The target was a WYL domain-containing protein from Sphingomonas, possibly a single domain of it: MQRICLSVRYNNMDMILAPHMLWTKHGDLHVDAVTVERAGSPPKIFKVGTFKLLGLGNVALTSRTFDPQPEFDPNDPKYAEAPVASVQR

The starting binder was an antibody Fv: VH: EVQLVQSGAEVKKPGESLKISCQAFGYTFTLHLIEWIRQMPGQGLEWIGLIAPVFDAANYNENFKGQATLSADKSSSTAYLQWSSLKASDTAMYFCARQGTEFNYISALDYWGQGTMVTVSS VL: DVVMTQTPLSLPVTPGEPASISCTSGQSLLDSDGNTFLHWYLQKPGQSPKLLIYKVSNRASGVPDRFSGSGSGTDFTLKISRVEAEDVGVYFCSQHSPFPYTFGQGTKLEIK

Here is the predicted structure of the unmutated complex.
């Protein structure tokens, strides 16, 4: 996956996400991503969260790039069964 | 009505390239994986890999890395399989299939394309 | 790669009689979440495969109740309580976790 942020609608908010891993969890697609904006404002802490793909609305690529979180590990055992794609390093 | 419609049968010579299309109808294309499977004559099913249309990102069976290329065009809801430098042993029926979600037969391939027969002969 | 082994490979059946197909995996298919993504497909003559049973024992929509799936770990079974002429085709088991996805060799069911 390229280092390009997504714009999404989640929990009735517009968010900008930095996607790090697309994987199946419990047989369903999930994206592990850093929230870079929530309702137009950055969060206090940038960390990788897990989002169901089905729960994301209005998914679109943006022109905004990002650097992957240094602590993100694509080899984390949580991804071992079905890692679809990870962010380019 | 969910449907996957593949491009028509092809007759190729060894060394030629291949591009098969798989157009999706009746569902949100970016919410499902598309998987590619081939069936050589008189043989079973072999997983080629999958494409995640949301990111145009693929995961391959190691046996087909460097030969197969998977891609997706979100604007046309179409997935593609490309194959470089075909061999006679690549003669097969090629299928695309949709992977289900928690709402649609989770993990399973719930809808399949009609198949594209590819014949590679001199 | 997880090897999936089906027996028998050829299954001639008299109409109205039961049929049973075995699928054995080279390793346990019980995942870390307690799920088993073992599925069965039927490919009728001249057609694409169609989903028959998902997650070991769940019938897909429109699949008659004469079809049932069972098993756990490495040993799985598809049963047809009374075979009908429309049941002819090749039956495949498959596993969908971990990658690469793998299929059994197929069992060809025929009416004799």
């Amino acid at each position: 996956m390229q280092r390009i942020c997504l714009s999404v609608r989640y929990n009735n908010m517009d968010m900008i996400l930095a996607p790090h891993m697309l994987w199946t969890k419990h047989g369903d697609l999930h994206v592990d991503a850093v929230t870079v904006e929530r309702a137009g404002s950055p969060p206090k802490i940038f960390k990788v969260g897990t989002f169901k793909l089905l729960g994301l609305g209005n998914v679109a690529l943006t022109s905004r790039t990002f650097d992957p979180q240094p602590e993100f590990d694509p080899n984390d055992p949580k991804y071992a069964e079905a890692p679809v794609a990870s962010v380019q390093r | 009505e969910v449907q996957l419609v593949q491009s028509g049968a092809e007759v190729k010579k060894p060394g030629e390239s291949l591009k098969i299309s798989c157009q999706a109808f009746g569902y949100t294309f970016t919410l499902h994986l598309i998987e590619w499977i081939r069936q050589m004559p008189g043989q079973g099913l072999e997983w080629i890999g999958l494409i995640a249309p949301v990111f145009d990102a693929a995961n391959y069976n190691e046996n087909f890395k460097g030969q197969a290329t998977l891609s997706a065009d979100k604007s046309s809801s179409t997935a593609y399989l490309q194959w470089s430098s075909l061999k006679a042993s690549d003669t097969a029926m090629y299928f695309c299939a949709r992977q289900g979600t928690e709402f649609n037969y989770i993990s399973a391939l719930d809808y399949w394309g009609q198949g594209t027969m590819v014949t590679v002969s001199s | 790669d997880v090897v999936m082994t089906q027996t028998p490979l050829s299954l001639p059946v008299t109409p109205g009689e039961p049929a049973s197909i075995s699928c054995t995996s080279g390793q346990s298919l019980l995942d870390s979440d307690g799920n088993t993504f073992l599925h069965w497909y039927l490919q009728k003559p001249g057609q694409s495969p169609k989903l028959l049973i998902y997650k070991v024992s769940n019938r897909a929509s429109g699949v008659p109740d004469r079809f049932s799936g069972s098993g756990s770990g490495t040993d799985f079974t598809l049963k047809i309580s009374r075979v009908e002429a429309e049941d002819v085709g090749v039956y495949f088991c498959s596993q969908h976790s971990p990658f690469p996805y793998t299929f059994g060799q197929g069992t060809k069911l025929e009416i004799k």

Binder residues are marked HC (heavy chain) or LC (light chain), unmarked residues are the target's, and numbering is sequential along each chain. All structures and binding outcomes were computed, not measured.

In the starting complex, the HC loops covered a largely hydrophobic target surface that included L6, P19, L22, L29, V31 and V84 on strands and L53 and L54 on a helix. They also reached the charged pair D28 and K52. The LC met the target's H26–G27 loop and the stretch from E81 to V84.

## Round 1: HC I106M, LC P98Q

HC I106 rested against target G27, and LC P98 against E81. The edited design scored below the start. The methionine lay on H26 instead of G27, while the glutamine stayed on E81. Both new side chains are more flexible, a cost that may have gone unrepaid without added contacts.

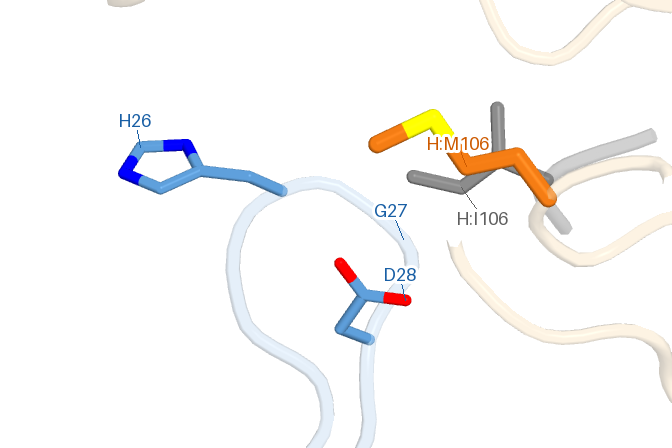
HC I106M beside target H26, G27 and D28, with the old side chain gray, the new one orange and target residues blue. These views use one predicted model apiece and draw its polar contacts as dashes; the description keeps to bonds found in a majority of the models.

## Round 2: HC N59S, HC F103Y

HC N59 hydrogen-bonded to the backbone of target P83 and V84, and HC F103 leaned on target L54. The pair was a predicted loss. Tyrosine preserved the L54 contact, but serine touched V84 without either hydrogen bond. Its shorter reach is a plausible cause, although the edit was not tested alone.

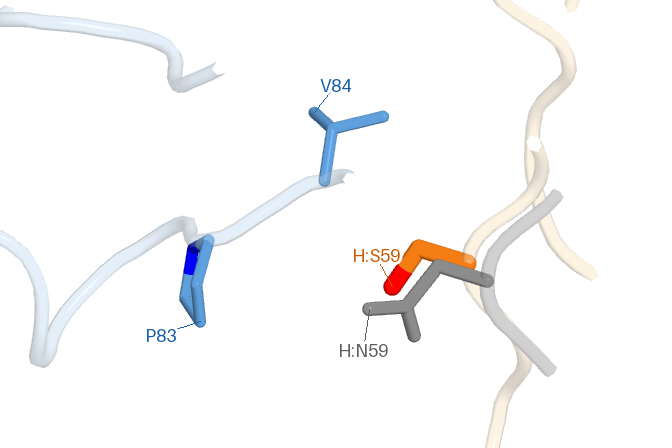
HC N59S with target P83 and V84.

## Round 3: HC T30I, HC Q99D

HC T30 grazed target L53, and HC Q99 lightly touched T24 and G27. By the model, this variant was far less likely to bind than the start. The binder shifted: isoleucine met L61, aspartate found no stable partner, and HC E102 lost its contacts with D28. An unpaired charge at the base of CDR-H3 may have unsettled the loop.

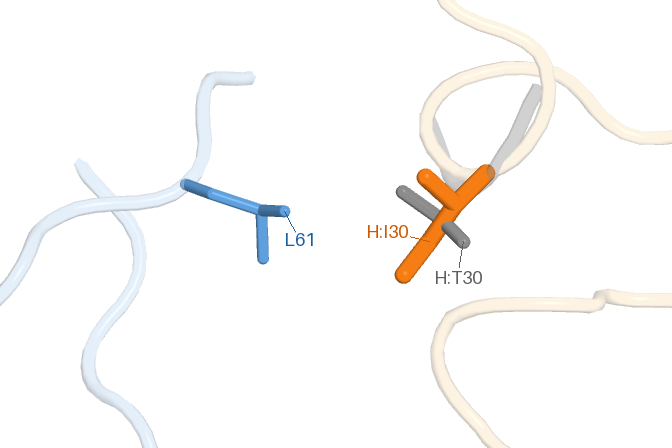
HC T30I near target L61, with the old binder overlaid on the new pose.

## Round 4: HC L50F, HC T101H

HC L50 brushed target V84, and HC T101 sat against target L54. Together the edits were predicted to be severely damaging, leaving the start as the best design so far. The binder could not be placed reliably, so crowding by the two rings remains a guess.

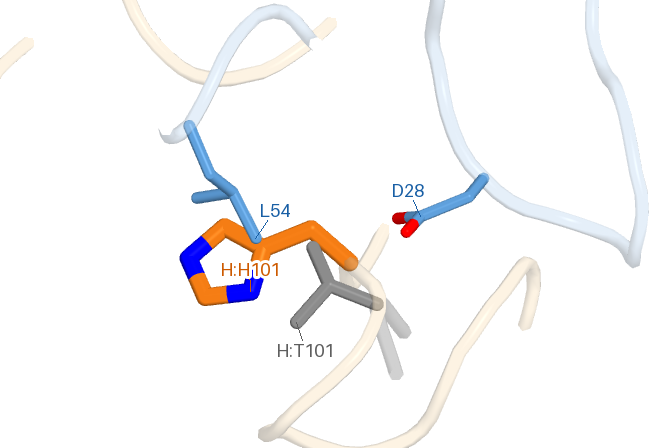
HC T101H with target D28 and L54.

## Round 5: HC E102S, LC F99I

HC E102 formed a salt bridge with target K52, touched L54 and made a backbone hydrogen bond to the like-charged D28. LC F99 covered A82, P83 and V84 and shared a backbone hydrogen bond with E81. The result scored below the start. Serine replaced the repulsion from D28 with an extra hydrogen bond but gave up the salt bridge, and isoleucine only skimmed E81 and P83. These losses probably outweighed the relief.

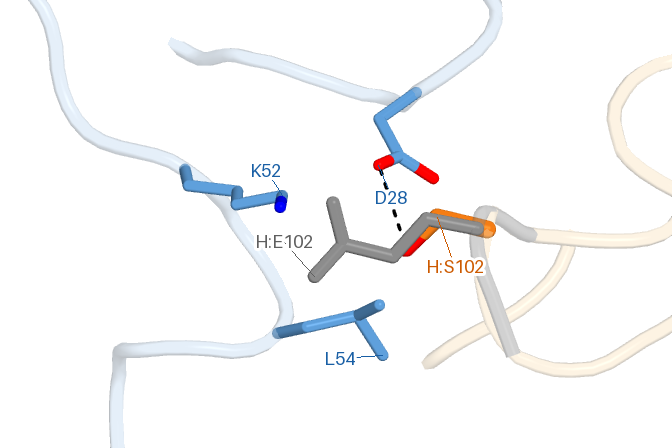
HC E102S among target D28, K52 and L54.

## Round 6: HC F103L, LC P98W

HC F103 contacted target L54, and LC P98 contacted E81. Replacing them was predicted to be damaging. Both new residues kept those partners and the LC gained hydrogen bonds, but LC F99 came off A82 and V84, and LC D33 approached the like-charged E81. The bulky tryptophan may have displaced its neighbors.

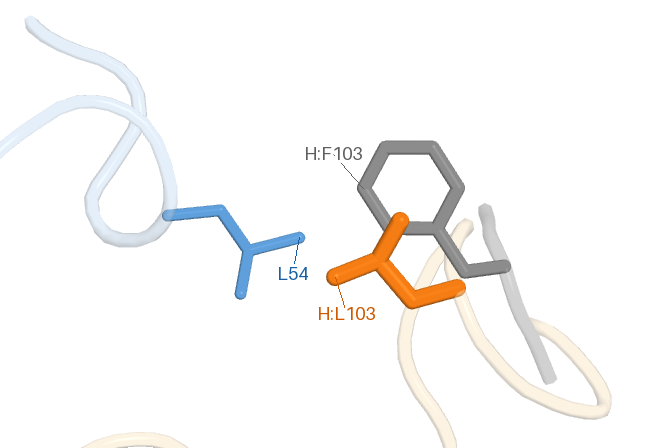
HC F103L beside target L54.

## Round 7: HC V54L, HC Q99I

HC V54 lay against target L53, while HC Q99 had only faint contact with T24 and G27. The pair was a predicted gain and was carried forward. Leucine lightly touched L6, L53, V59 and L61, and isoleucine grazed G27. Elsewhere, HC I106 moved to H26, HC F103 left target L54, and HC N59 lost one hydrogen bond.

The contacts do not clearly explain the gain. Leucine may suit the broad hydrophobic patch, and a nonpolar residue may support the base of CDR-H3 better than glutamine or the aspartate of round 3.

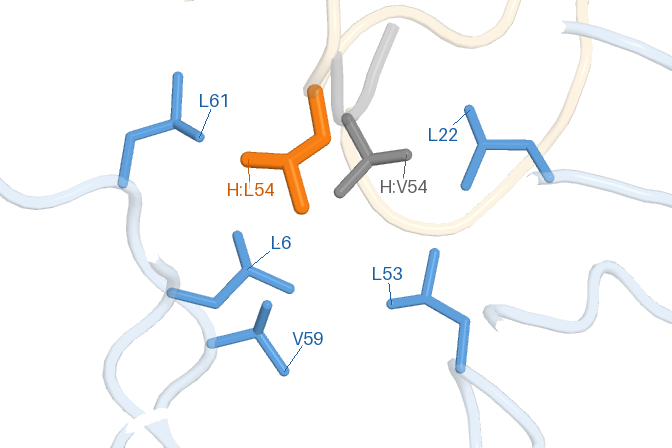
HC V54L with target L6, L22, L53, V59 and L61.

## Round 8: LC H96L, LC S97L

LC H96 had no lasting target contact, and LC S97 just reached E81. The double edit scored above the round 7 design and became the best design so far. LC L97 packed against E81, while LC L96 stayed off the target. HC F55 picked up V31, and HC S107 replaced HC I106 on H26, hydrogen-bonding to its backbone. The leucines may have helped both by covering the aliphatic stem of E81 and by resettling the neighboring CDR-H3.

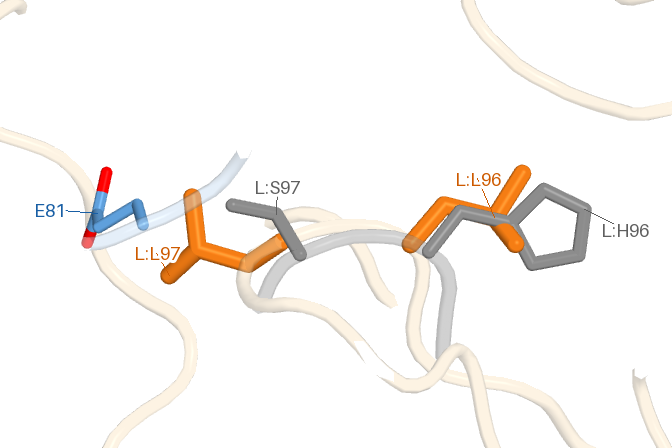
LC S97L and LC H96L with target E81.

## Round 9: HC F55Y, HC Y105W

HC F55 nestled among target M1, L6, P19, L22 and V31, and HC Y105 hydrogen-bonded to D28 and K52. The variant scored far below the best design so far. The new tyrosine bonded to the I4 backbone and reached L61 but left L22 and V31, while tryptophan held no steady contact. A hydroxyl probably suits this hydrophobic pocket poorly, and the lost bonds to the charged pair may have mattered as much.

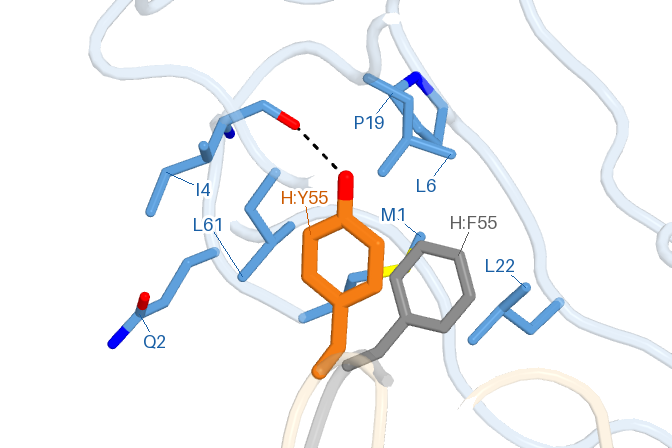
HC F55Y among target M1, Q2, I4, L6, P19, L22 and L61.

## Round 10: HC T101H, LC P98H

HC T101 now rested on target G27 and D28, and LC P98 skimmed E81. The two histidines brought a large predicted loss. HC H101 touched D28 and L54 but not G27, LC H98 remained marginal, and HC N59 slipped off V84. As in round 4, a ring may have been too large for the threonine's place.

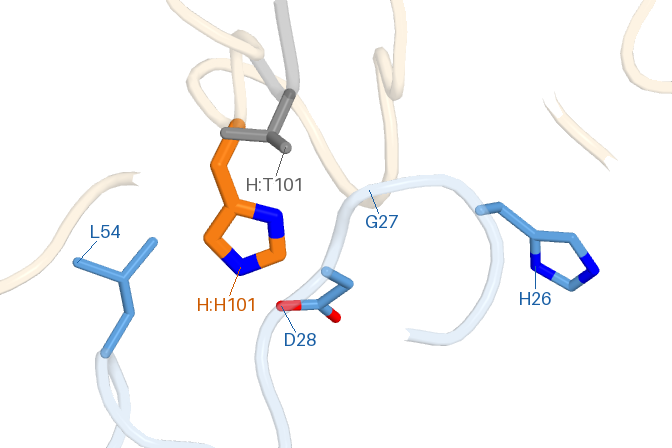
HC T101H beside target H26, G27, D28 and L54.

## Round 11: HC L31F, HC T101N

HC L31 spanned target L53, L54 and V59, while HC T101 adjoined G27 and D28. By the model, the edited design was less likely to bind. Each new side chain packed only against target L54, and despite gains elsewhere, HC H32 and HC L33 lost contacts. Both replacements seem to have matched the surface less closely.

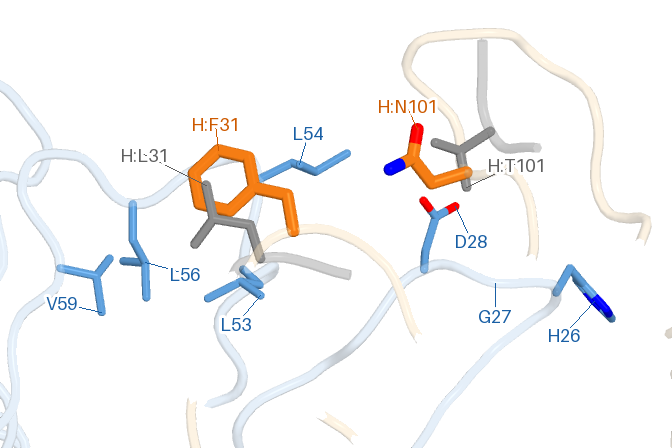
HC T101N and HC L31F with target H26, G27, D28, L53, L54, L56 and V59.

## Round 12: HC L50G, LC D31N

HC L50 pressed on target V84, and LC D31 hydrogen-bonded to H26. The predicted loss was large. No trustworthy pose emerged, so contacts cannot explain it, though glycine could have left a cavity beside V84.

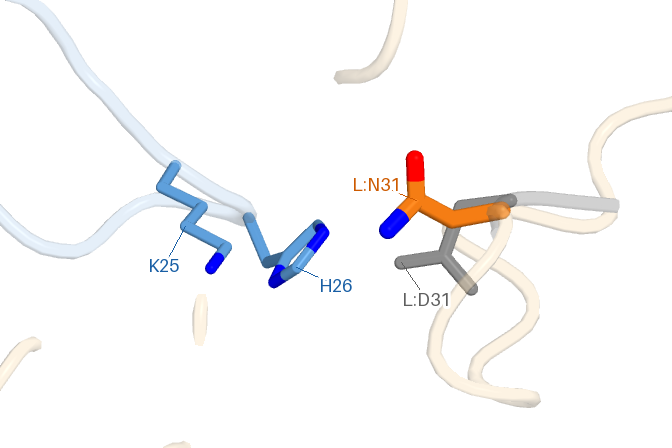
LC D31N near target K25 and H26.

## Round 13: HC L31A, LC L97N

HC L31 covered target L53, L54 and V59, and LC L97 lay along E81. Exchanging these leucines was predicted to be strongly damaging. Asparagine still touched E81, but alanine lost hold of the target, and LC D31 drew near the like-charged E81. Lost packing on the helix is a likely contributor, consistent with round 11.

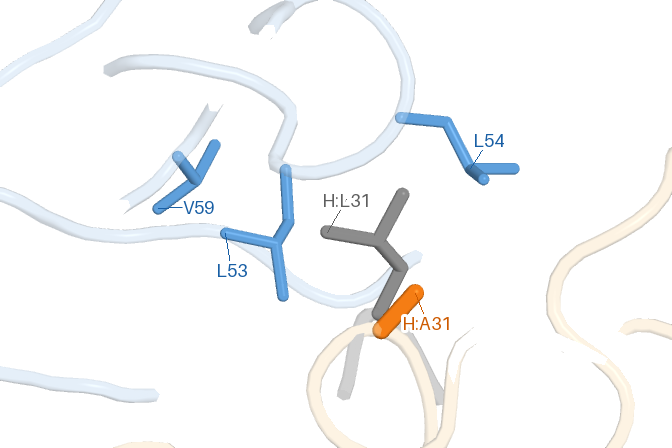
HC L31A with target L53, L54 and V59.

## Round 14: HC L33G, HC F103D

HC L33 bridged target L29 and V84, whereas HC F103 no longer had a steady partner. The model made this variant much less likely to bind. Glycine scarcely reached L29, aspartate stayed off the target, and HC F55, HC N59 and HC T101 each lost a contact. Removing the leucine probably loosened the hydrophobic center, though the added charge may also have contributed.

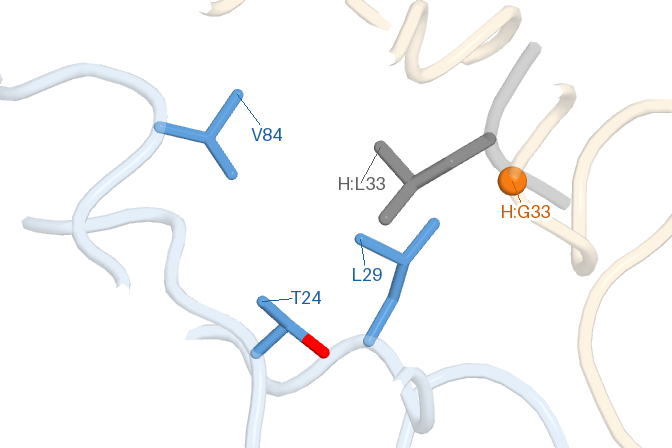
HC L33G beside target T24, L29 and V84.

## Round 15: HC L50Q, LC P98F

HC L50 packed against target V84, and LC P98 brushed E81. The pair scored far below the best design so far. Glutamine only grazed V84, phenylalanine gained nothing at E81, and HC N59 lost its bond to the P83 backbone. Together with rounds 4 and 12, this suggests that both the size and the nonpolar character of HC L50 mattered.

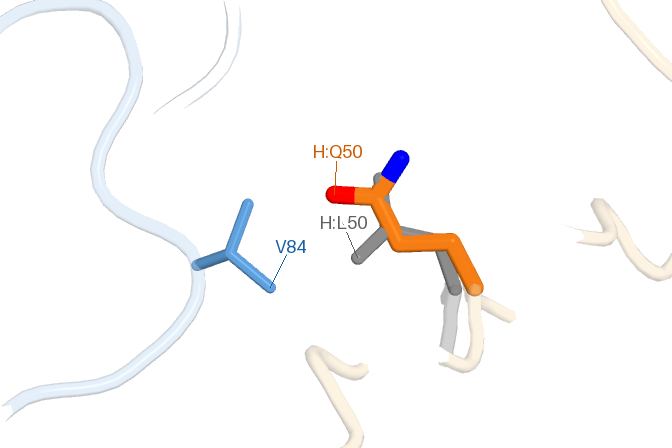
HC L50Q next to target V84.

## The resulting design

The best design overall came from round 8 and carried HC V54L, HC Q99I, LC H96L and LC S97L. By the model, it was far more likely to bind than the start, and its interface was predicted with confidence.

Its sequence was: VH: EVQLVQSGAEVKKPGESLKISCQAFGYTFTLHLIEWIRQMPGQGLEWIGLIAPLFDAANYNENFKGQATLSADKSSSTAYLQWSSLKASDTAMYFCARIGTEFNYISALDYWGQGTMVTVSS VL: DVVMTQTPLSLPVTPGEPASISCTSGQSLLDSDGNTFLHWYLQKPGQSPKLLIYKVSNRASGVPDRFSGSGSGTDFTLKISRVEAEDVGVYFCSQLLPFPYTFGQGTKLEIK

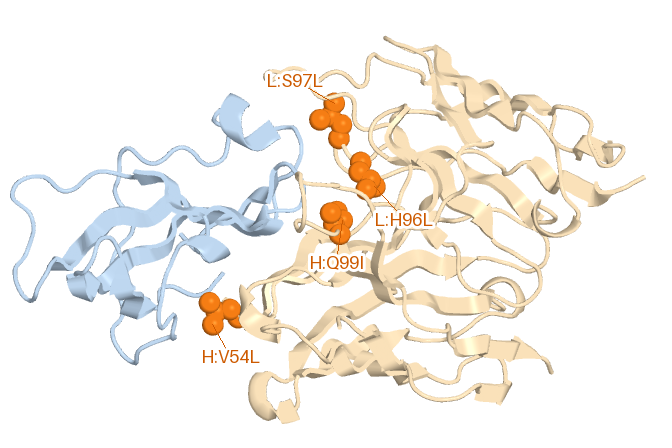
The whole final complex, with the target pale blue, the binder pale orange and side chains that differ from the start as orange spheres.

Because edits came in pairs, preferences at single positions are inferences. The predictions favor a hydrophobic center: HC F55 in the pocket around target L22, HC L31 and HC L54 against the helix, and HC L33 and HC L50 around V84. They also favor nonpolar HC I99 and LC L96 at the loop bases, with LC L97 and aromatic LC F99 along E81 to P83.

Around that center, they favor small HC T101 beside G27 and well-placed hydrogen bonds: HC N59 to the P83 backbone, HC Y105 to D28 and K52, and HC S107, LC D31 and LC D33 to H26. They argue against shrinking the central leucines or making them polar or aromatic, adding a hydroxyl to HC F55, introducing unpaired acids into CDR-H3, and enlarging HC T101 or LC P98.